# Helix-to-helix recognition of a DUF503 protein by a minibinder

The target was a DUF503 domain-containing protein from a Gammaproteobacteria bacterium, possibly a single domain of it: MNTEELDQRREGARLIMDRCRRLARKFDVALKSVEWKENLEDEHSVFTLVVNIESDSAEIQLAESELRAYCAGKTTQGTDAKLESALNKRY

The starting design was an 82-residue helical minibinder: SNLEKKLLLISQMSEEELLKEIKKEIEKLKEYQRKGKATKQQLRDMKFIVIKIEDRIETNDFTDPELLKKRDEMKRLFKELQ

Computed backbone of the complex, before any changes:
Amino acid sequence: MNTEELDQRREGARLIMDRCRRLARKFDVALKSVEWKENLEDEHSVFTLVVNIESDSAEIQLAESELRAYCAGKTTQGTDAKLESALNKRY
Amino acid sequence: SNLEKKLLLISQMSEEELLKEIKKEIEKLKEYQRKGKATKQQLRDMKFIVIKIEDRIETNDFTDPELLKKRDEMKRLFKELQ
């Protein structure tokens, strides 16, 4: 993976975490933390976002290419729906 | 999940499709009122659906008067179940 693609992955990952925090506020969900399970610099085809809510947690698997696409503003509706569904998790 | 799929579909709806969707949600809310109960999960799912619909309208500047009227009706019915 070249430096530009890695930078896009990092920025996409940051934007997704920020979006999760904003969506939590929008949906009035008491979000404790959001974090990546893997090191973003490691070579993975899938990255796991851990969404911690009160006394429970949800895990979302996002393709590496989905992170880079999110940075480019592409397919964000699909990623947002995954975040929203995770924030609804108590069931 | 079913909610995830629903929220994605809402994010992609045209103004006309969203009006049809809101009408479906209104009928569901009326049924919850008639039965006098909705499960905790049903209310949580409906909360997310209502908020997603509001977000779609706001971010896309939908202005159809019938759509906005039905959105307000849907919000009122949901509030009454709280």

The site joined two stretches of the target. One held Lys26 and Phe27 at the end of a helix, followed by Asp28 and Val29 in a loop. The other ran along a helix from Gln77 to Asn88 and into a loop at Lys89 and Arg90. The binder laid its first helix along the second stretch, while its third helix reached both.

The structures and the direction of every binding change came from computation, and no measurement confirmed them. Each mutant was built on, and compared with, the best design up to that point, called the template.

## 1. Positions 44 and 55

With tyrosine in place of Arg44 and glutamate in place of Asp55, predicted binding to the target dropped. On the binder's third helix, Arg44 had hydrogen-bonded to the backbone of target Asn88 and rested against Asn88 and Arg90. Tyrosine bonded instead to Arg90 and the Leu87 backbone, and also reached Tyr91.

Glu55 kept the salt bridge to target Lys26 and added one to Arg19, but came close to the target's Glu84. Repulsion between the two acids may have outweighed the new contacts, although neither substitution was tested separately. The starting design remained the template.

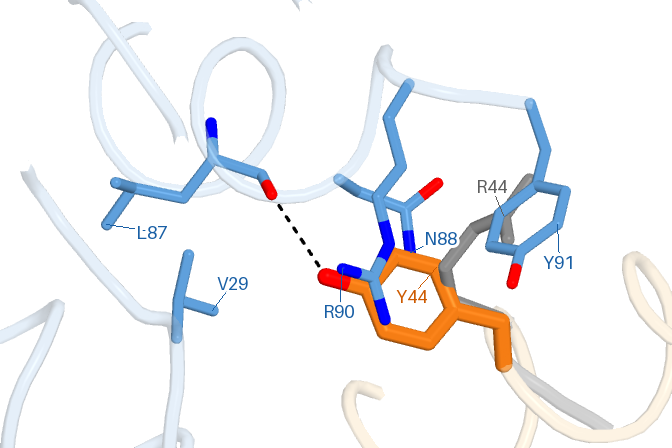
Tyrosine (orange) in place of binder Arg44 (gray), with target residues including Leu87, Asn88, Arg90 and Tyr91 in blue. Throughout, dashed lines are the polar contacts of just the one model drawn; the text follows the consensus of the predictions, so the two can differ.

## 2. Position 48

What isoleucine in place of Phe48 produced was far weaker predicted binding. From the third helix, the phenyl ring had bridged both stretches of the site, lying against target Phe27, Val29, Glu84, Leu87 and Asn88. The mutant could not be placed reliably on the target, so its contacts were unknown. Isoleucine is hydrophobic too, but a shorter, branched side chain probably could not fill the space of a flat ring. Phe48 stayed.

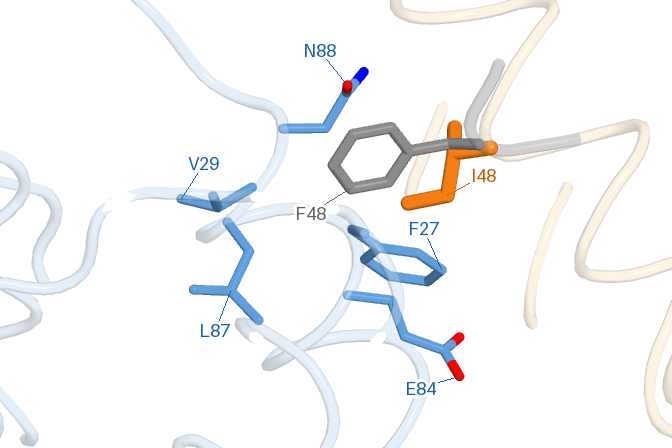
Isoleucine in place of binder Phe48, with target Phe27, Val29, Glu84, Leu87 and Asn88.

## 3. Positions 4 and 48

The mutant with phenylalanine in place of Glu4 and glutamine in place of Phe48 was expected to bind far less tightly than the template. Glu4, on the first helix, had lain against target Ala81, Lys82 and Ser85. Again no dependable binding arrangement emerged. A polar amide seemed a poor substitute for the ring beside target Phe27 and Leu87, but the share of the loss due to position 4 could not be separated. Both substitutions were discarded.

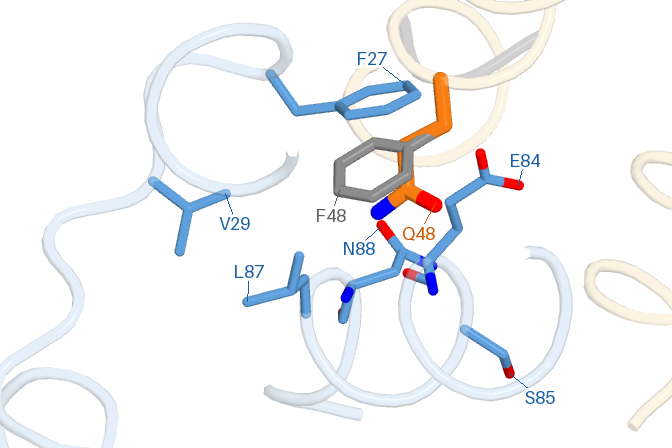
Glutamine in place of binder Phe48, with the mutant laid onto the earlier pose beside target Phe27, Val29, Glu84, Leu87 and Asn88.

## 4. Position 3

When methionine was tried in place of Leu3, modelled binding rose. Both side chains, near the start of the first helix, rested against target Asn88, while binder Phe48 lost its contact with target Glu84 in the mutant. Flexible methionine may have settled more easily than branched leucine, but the contacts offered no clear explanation. Met3 entered the template.

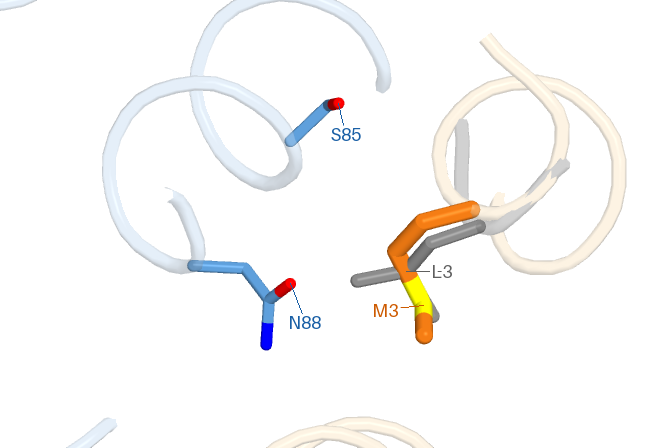
Methionine in place of binder Leu3, near target Ser85 and Asn88.

## 5. Position 7

Phenylalanine in place of Leu7 produced tighter predicted binding. From the first helix, leucine had packed against only Glu84 of the target, whereas the ring spread over Ala81, Glu84 and Ser85. Small residues such as alanine and serine leave a shallow surface on a helix, and a broad ring probably covered it better. The gain came even though binder Met3 eased away from target Asn88. Phe7 was carried forward.

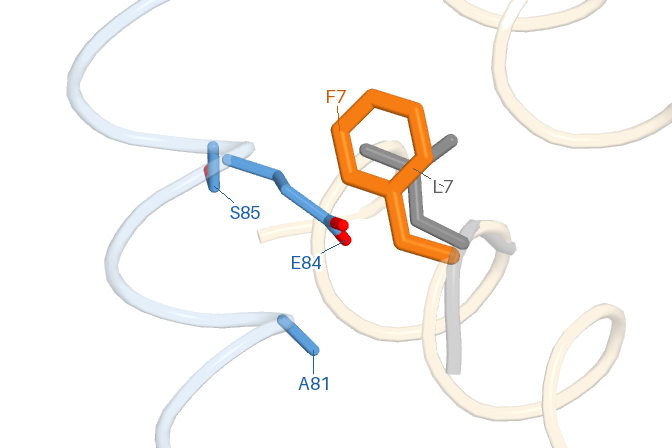
Phenylalanine in place of binder Leu7, with target Ala81, Glu84 and Ser85.

## 6. Position 48

Taken alone, tryptophan in place of Phe48 was predicted to leave the binder far less tightly attached. In this template the phenyl ring sat against target Phe27, Leu87 and Asn88, but the mutant had no trustworthy placement. Aromatic character was evidently not enough. The larger indole may have been too bulky for a space that isoleucine had also fitted poorly. The template kept Phe48.

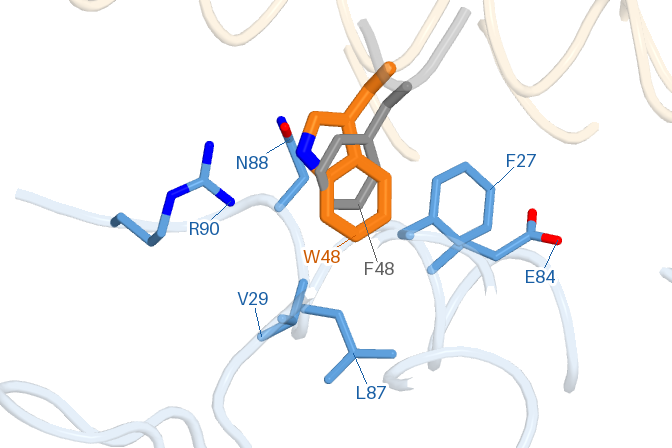
Tryptophan in place of binder Phe48, with target residues including Phe27, Val29, Leu87 and Asn88.

## 7. Position 8

With asparagine in place of Leu8, computed binding fell. Leucine, on the first helix, had packed against target Gln77, whereas asparagine only grazed Gln77, Gly78 and Ala81. Even a polar residue such as glutamine offers methylene groups to pack against, and leucine probably used that surface better than a small amide could. Leu8 was retained.

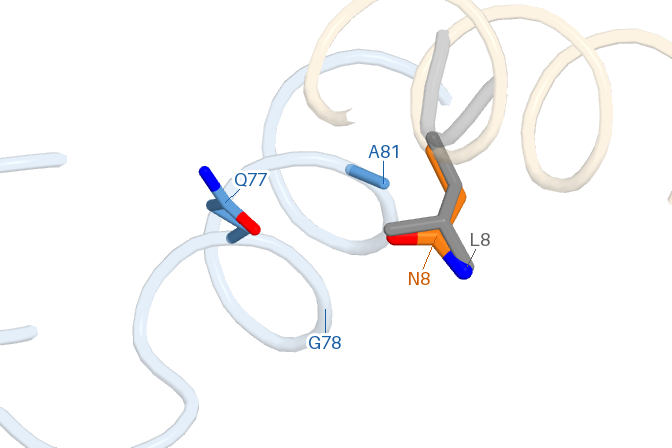
Asparagine in place of binder Leu8, near target Gln77, Gly78 and Ala81.

## 8. Position 48

What tyrosine in place of Phe48 gave was much weaker predicted binding. Only a hydroxyl had been added to the ring that met target Phe27, Leu87 and Asn88, yet the mutant could not be positioned with confidence. The hydroxyl may have lacked room or a hydrogen-bonding partner. Together with the earlier mutants, this suggested a largely nonpolar space closely matched to phenylalanine, which was kept.

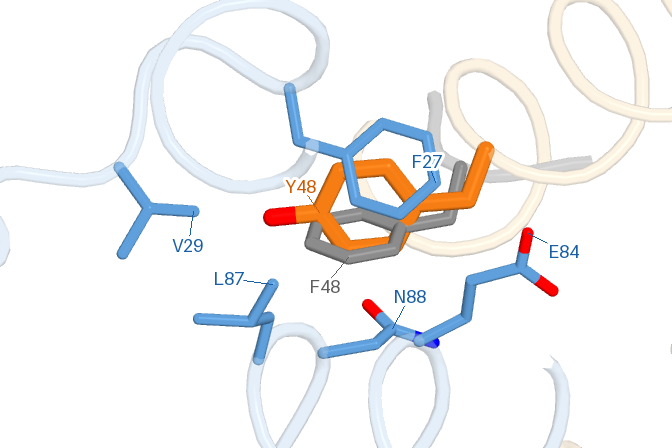
Tyrosine in place of binder Phe48, with target Phe27, Val29, Glu84, Leu87 and Asn88.

## 9. Position 47

By itself, methionine in place of Lys47 was expected to bind about as tightly as the template. Lysine, on the third helix, had hydrogen-bonded to the backbone of target Phe27, and methionine merely brushed that residue. Neither the charge nor the bond appeared essential, perhaps because an exposed hydrogen bond gains little over one made with water. The template was unchanged.

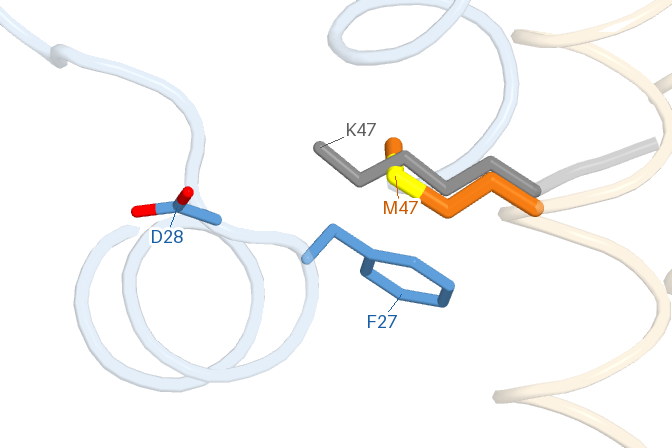
Methionine in place of binder Lys47, near target Phe27 and Asp28.

## 10. Position 41

When arginine was tried in place of Gln41, modelled binding held steady. Glutamine, early in the third helix, had scarcely reached target Asn88, while arginine hydrogen-bonded to the backbone at Asn88 and Arg90. The cost of ordering and desolvating a long, charged side chain may have cancelled the benefit. The substitution was not adopted.

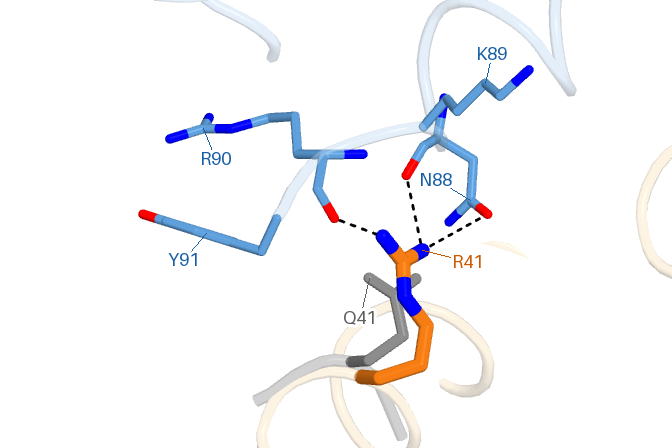
Arginine in place of binder Gln41, with target Asn88, Lys89, Arg90 and Tyr91.

## 11. Positions 12 and 55

Lysine in place of Gln12, together with leucine in place of Asp55, left predicted binding essentially unaltered. Position 12, on the first helix, made only glancing contact with target Gln77 in either form. Leu55 gave up the salt bridge to target Lys26 but packed against Lys26 and Phe27, while binder Ile51 lost contact with Lys26. Nonpolar contact may have compensated for the ion pair, though the paired substitutions left this uncertain. Neither was kept.

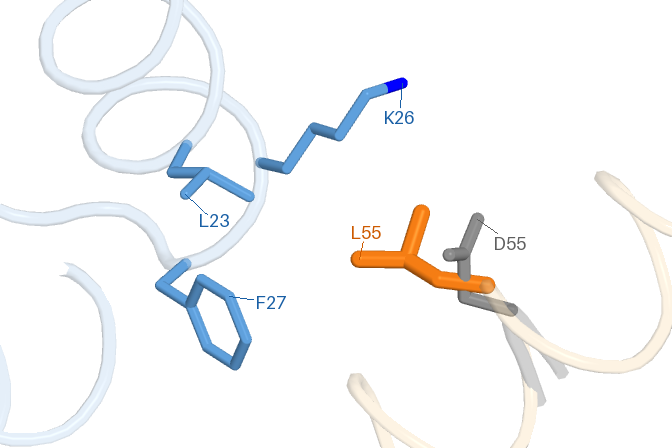
Leucine in place of binder Asp55, with target Leu23, Lys26 and Phe27.

## 12. Position 45

On its own, asparagine in place of Asp45 was predicted to bind about as well as the template. Both side chains hydrogen-bonded from the third helix to target Asn88. A neutral amide partner can accommodate either a carboxylate or another amide, so the charge was probably incidental. Asp45 remained.

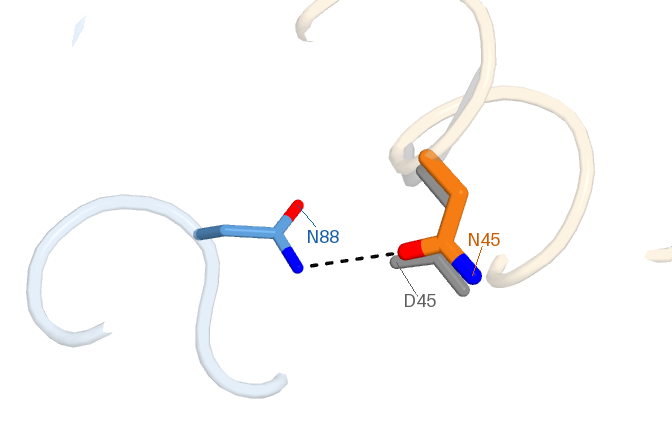
Asparagine in place of binder Asp45, beside target Asn88.

## 13. Position 4

With aspartate in place of Glu4, computed binding dropped sharply. Glutamate had lain against target Ala81, Lys82 and Ser85, but aspartate, shorter by a methylene, hardly reached them. Since the charge was preserved, length was the likely issue, perhaps compounded by aspartate's lower helix propensity. The template kept Glu4.

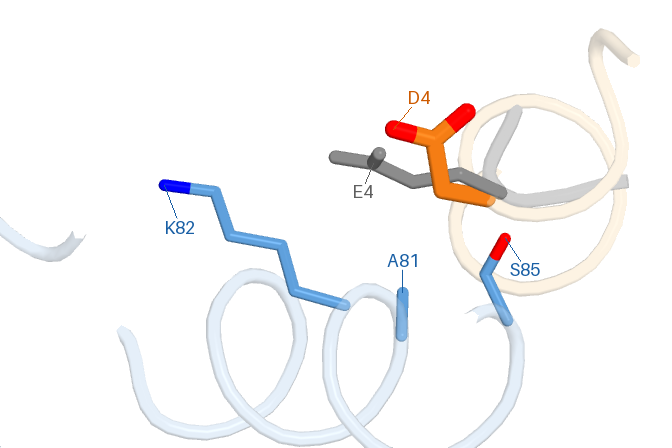
Aspartate in place of binder Glu4, near target Ala81, Lys82 and Ser85.

## 14. Positions 7 and 68

What leucine in place of Phe7 and phenylalanine in place of Leu68 produced was far weaker predicted binding. Packing at position 7 shrank back to target Glu84, and binder Met3 returned to target Asn88. This agreed with the earlier advantage of Phe7. Position 68, on the fourth helix, had no lasting contact with the target in either form, but a larger residue there could have disturbed the binder's fold and added to the loss. The pair was discarded.

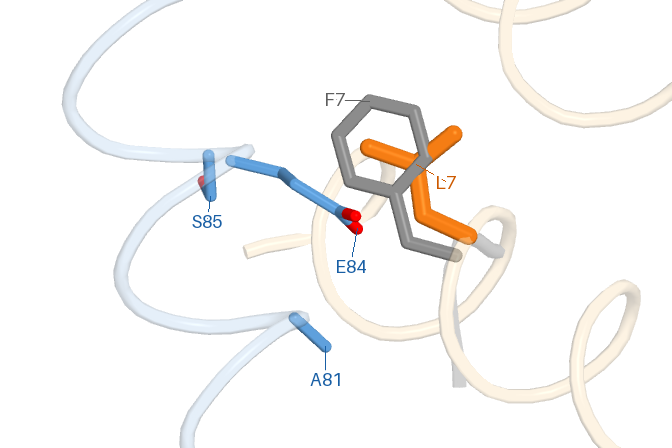
Leucine in place of binder Phe7, with target Ala81, Glu84 and Ser85.

## 15. Position 47

Taken alone, valine in place of Lys47 was expected to bind less tightly than the template. The hydrogen bond to the backbone of target Phe27 disappeared and valine made no sustained contact, although binder Phe7 gained one with target Asn88. Methionine had lost the same bond without penalty, so valine's short reach or its poor suitability for a helix was the likelier cause. Valine was not adopted.

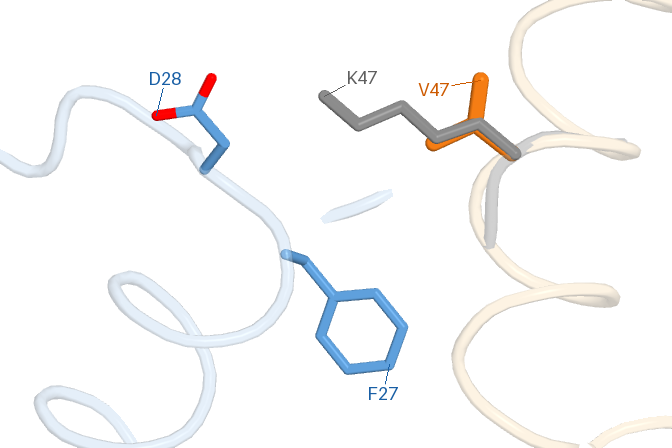
Valine in place of binder Lys47, near target Phe27 and Asp28.

## 16. Position 1

When tyrosine was tried in place of Ser1, modelled binding stayed about level. Serine, at the binder's amino terminus, had hydrogen-bonded to target Ser85. Tyrosine formed no persistent contact, and binder Glu4 also lost its packing against Ser85. A bond from a mobile chain end was probably worth little. The template kept Ser1.

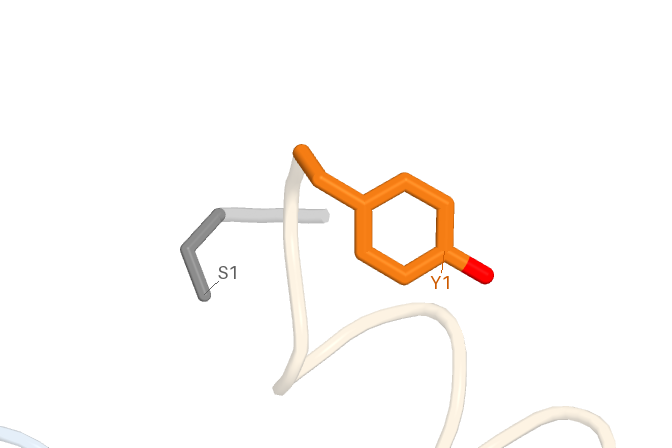
Tyrosine in place of binder Ser1, with the old binder laid onto the new pose and no target residue near enough to be drawn.

## 17. Positions 9 and 47

Glutamate in place of Leu9, together with tyrosine in place of Lys47, produced tighter predicted binding. Position 9, on the first helix, made no regular contact with the target before or after. Tyr47 preserved the hydrogen bond to the backbone of target Phe27 and also packed against that residue, as neither methionine nor valine had done. This made tyrosine the plausible source of the gain, but an indirect effect of Glu9 was not excluded. Both entered the template.

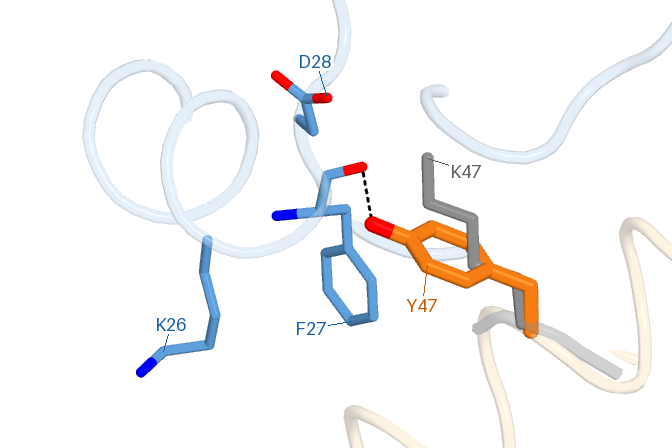
Tyrosine in place of binder Lys47, with target Lys26, Phe27 and Asp28.

## 18. Positions 3 and 44

The mutant with serine in place of Met3 and isoleucine in place of Arg44 was predicted to bind far less tightly than the template. Ser3 exchanged a faint contact with target Asn88 for a hydrogen bond to Ser85. Arg44 had bonded to the backbone of target Leu87 and Asn88 and rested on Asn88, whereas isoleucine packed only against Tyr91.

Backbone carbonyls at the end of a helix are good acceptors for arginine, and a hydrocarbon side chain cannot satisfy them. That loss probably mattered, although removing Met3 may also have contributed. Neither substitution was kept.

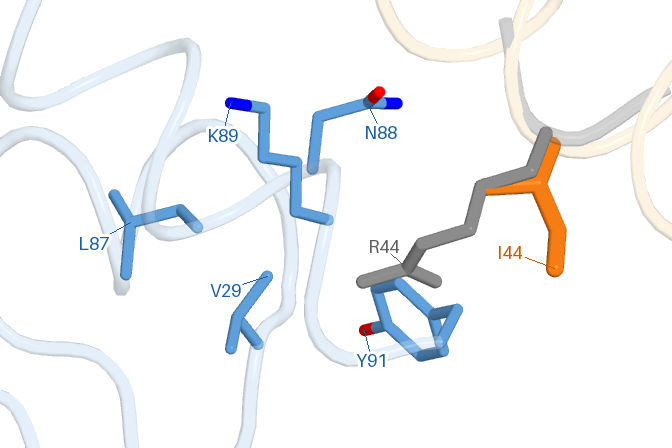
Isoleucine in place of binder Arg44, with target residues including Leu87, Asn88 and Tyr91.

## 19. Position 52

With tyrosine in place of Lys52, computed binding fell steeply. From the third helix, lysine had both packed against target Glu84 and formed a salt bridge with it. No reliable arrangement was found for the mutant. A rigid, neutral ring probably failed to complement the acid and may have crowded the interface as well. Lys52 was retained.

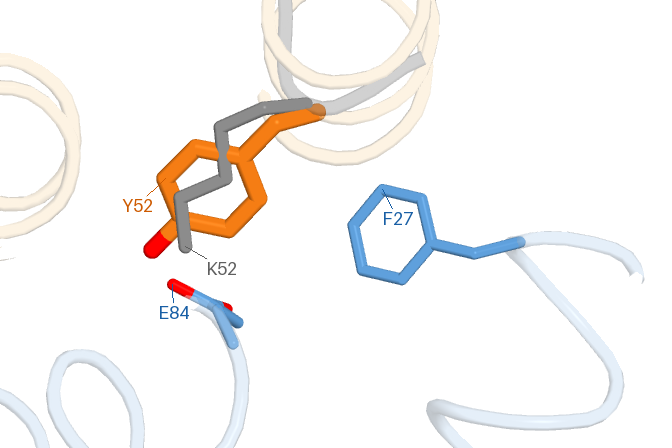
Tyrosine in place of binder Lys52, near target Phe27 and Glu84.

## The resulting design

The best design overall was mutant 17: SNMEKKFLEISQMSEEELLKEIKKEIEKLKEYQRKGKATKQQLRDMYFIVIKIEDRIETNDFTDPELLKKRDEMKRLFKELQ

It carried methionine in place of Leu3, phenylalanine in place of Leu7, glutamate in place of Leu9 and tyrosine in place of Lys47. Its interface was modelled with confidence, and it was predicted to bind far better than the starting design.

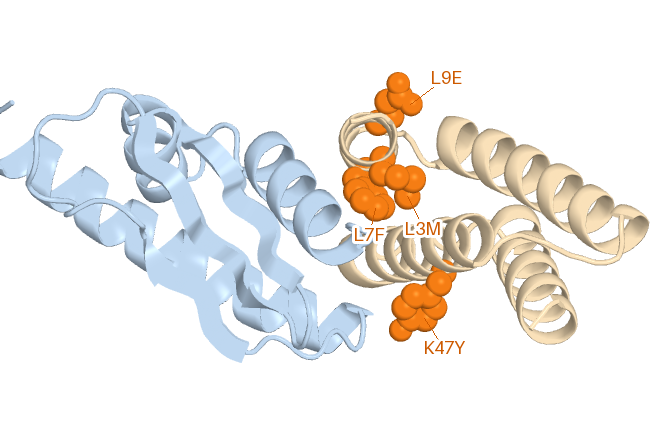
The final complex, with the target in pale blue, the binder in pale orange and the side chains that differ from the start as orange spheres.

## What the predictions favored

On the binder's third helix, the predictions favored phenylalanine at 48, against target Phe27, Leu87 and Asn88, and lysine at 52, paired with target Glu84. They also favored arginine at 44, bonded to the backbone of target Leu87 and Asn88, and tyrosine at 47, against target Phe27, though these two preferences rested on double mutants.

On the first helix, they favored side chains that covered the target's helical surface: the length of glutamate at 4, a phenyl ring at 7 over Ala81, Glu84 and Ser85, and leucine at 8 against Gln77. Methionine was preferred to leucine at 3 for reasons that remained unclear. Binder Ser11, against target Gln77, and Ile51, against target Lys26 and Phe27, also belonged to the interface but were never varied.

The substitutions tried at binder positions 1, 12, 41 and 45 made little predicted difference, as did leucine at 55, so extra polar contacts were no guarantee of improvement. The changes to avoid were replacing Phe48, even with another aromatic residue, giving up the Lys52 salt bridge for a bulky ring, putting short side chains at 4, 8 or 47, and possibly bringing an acid close to target Glu84.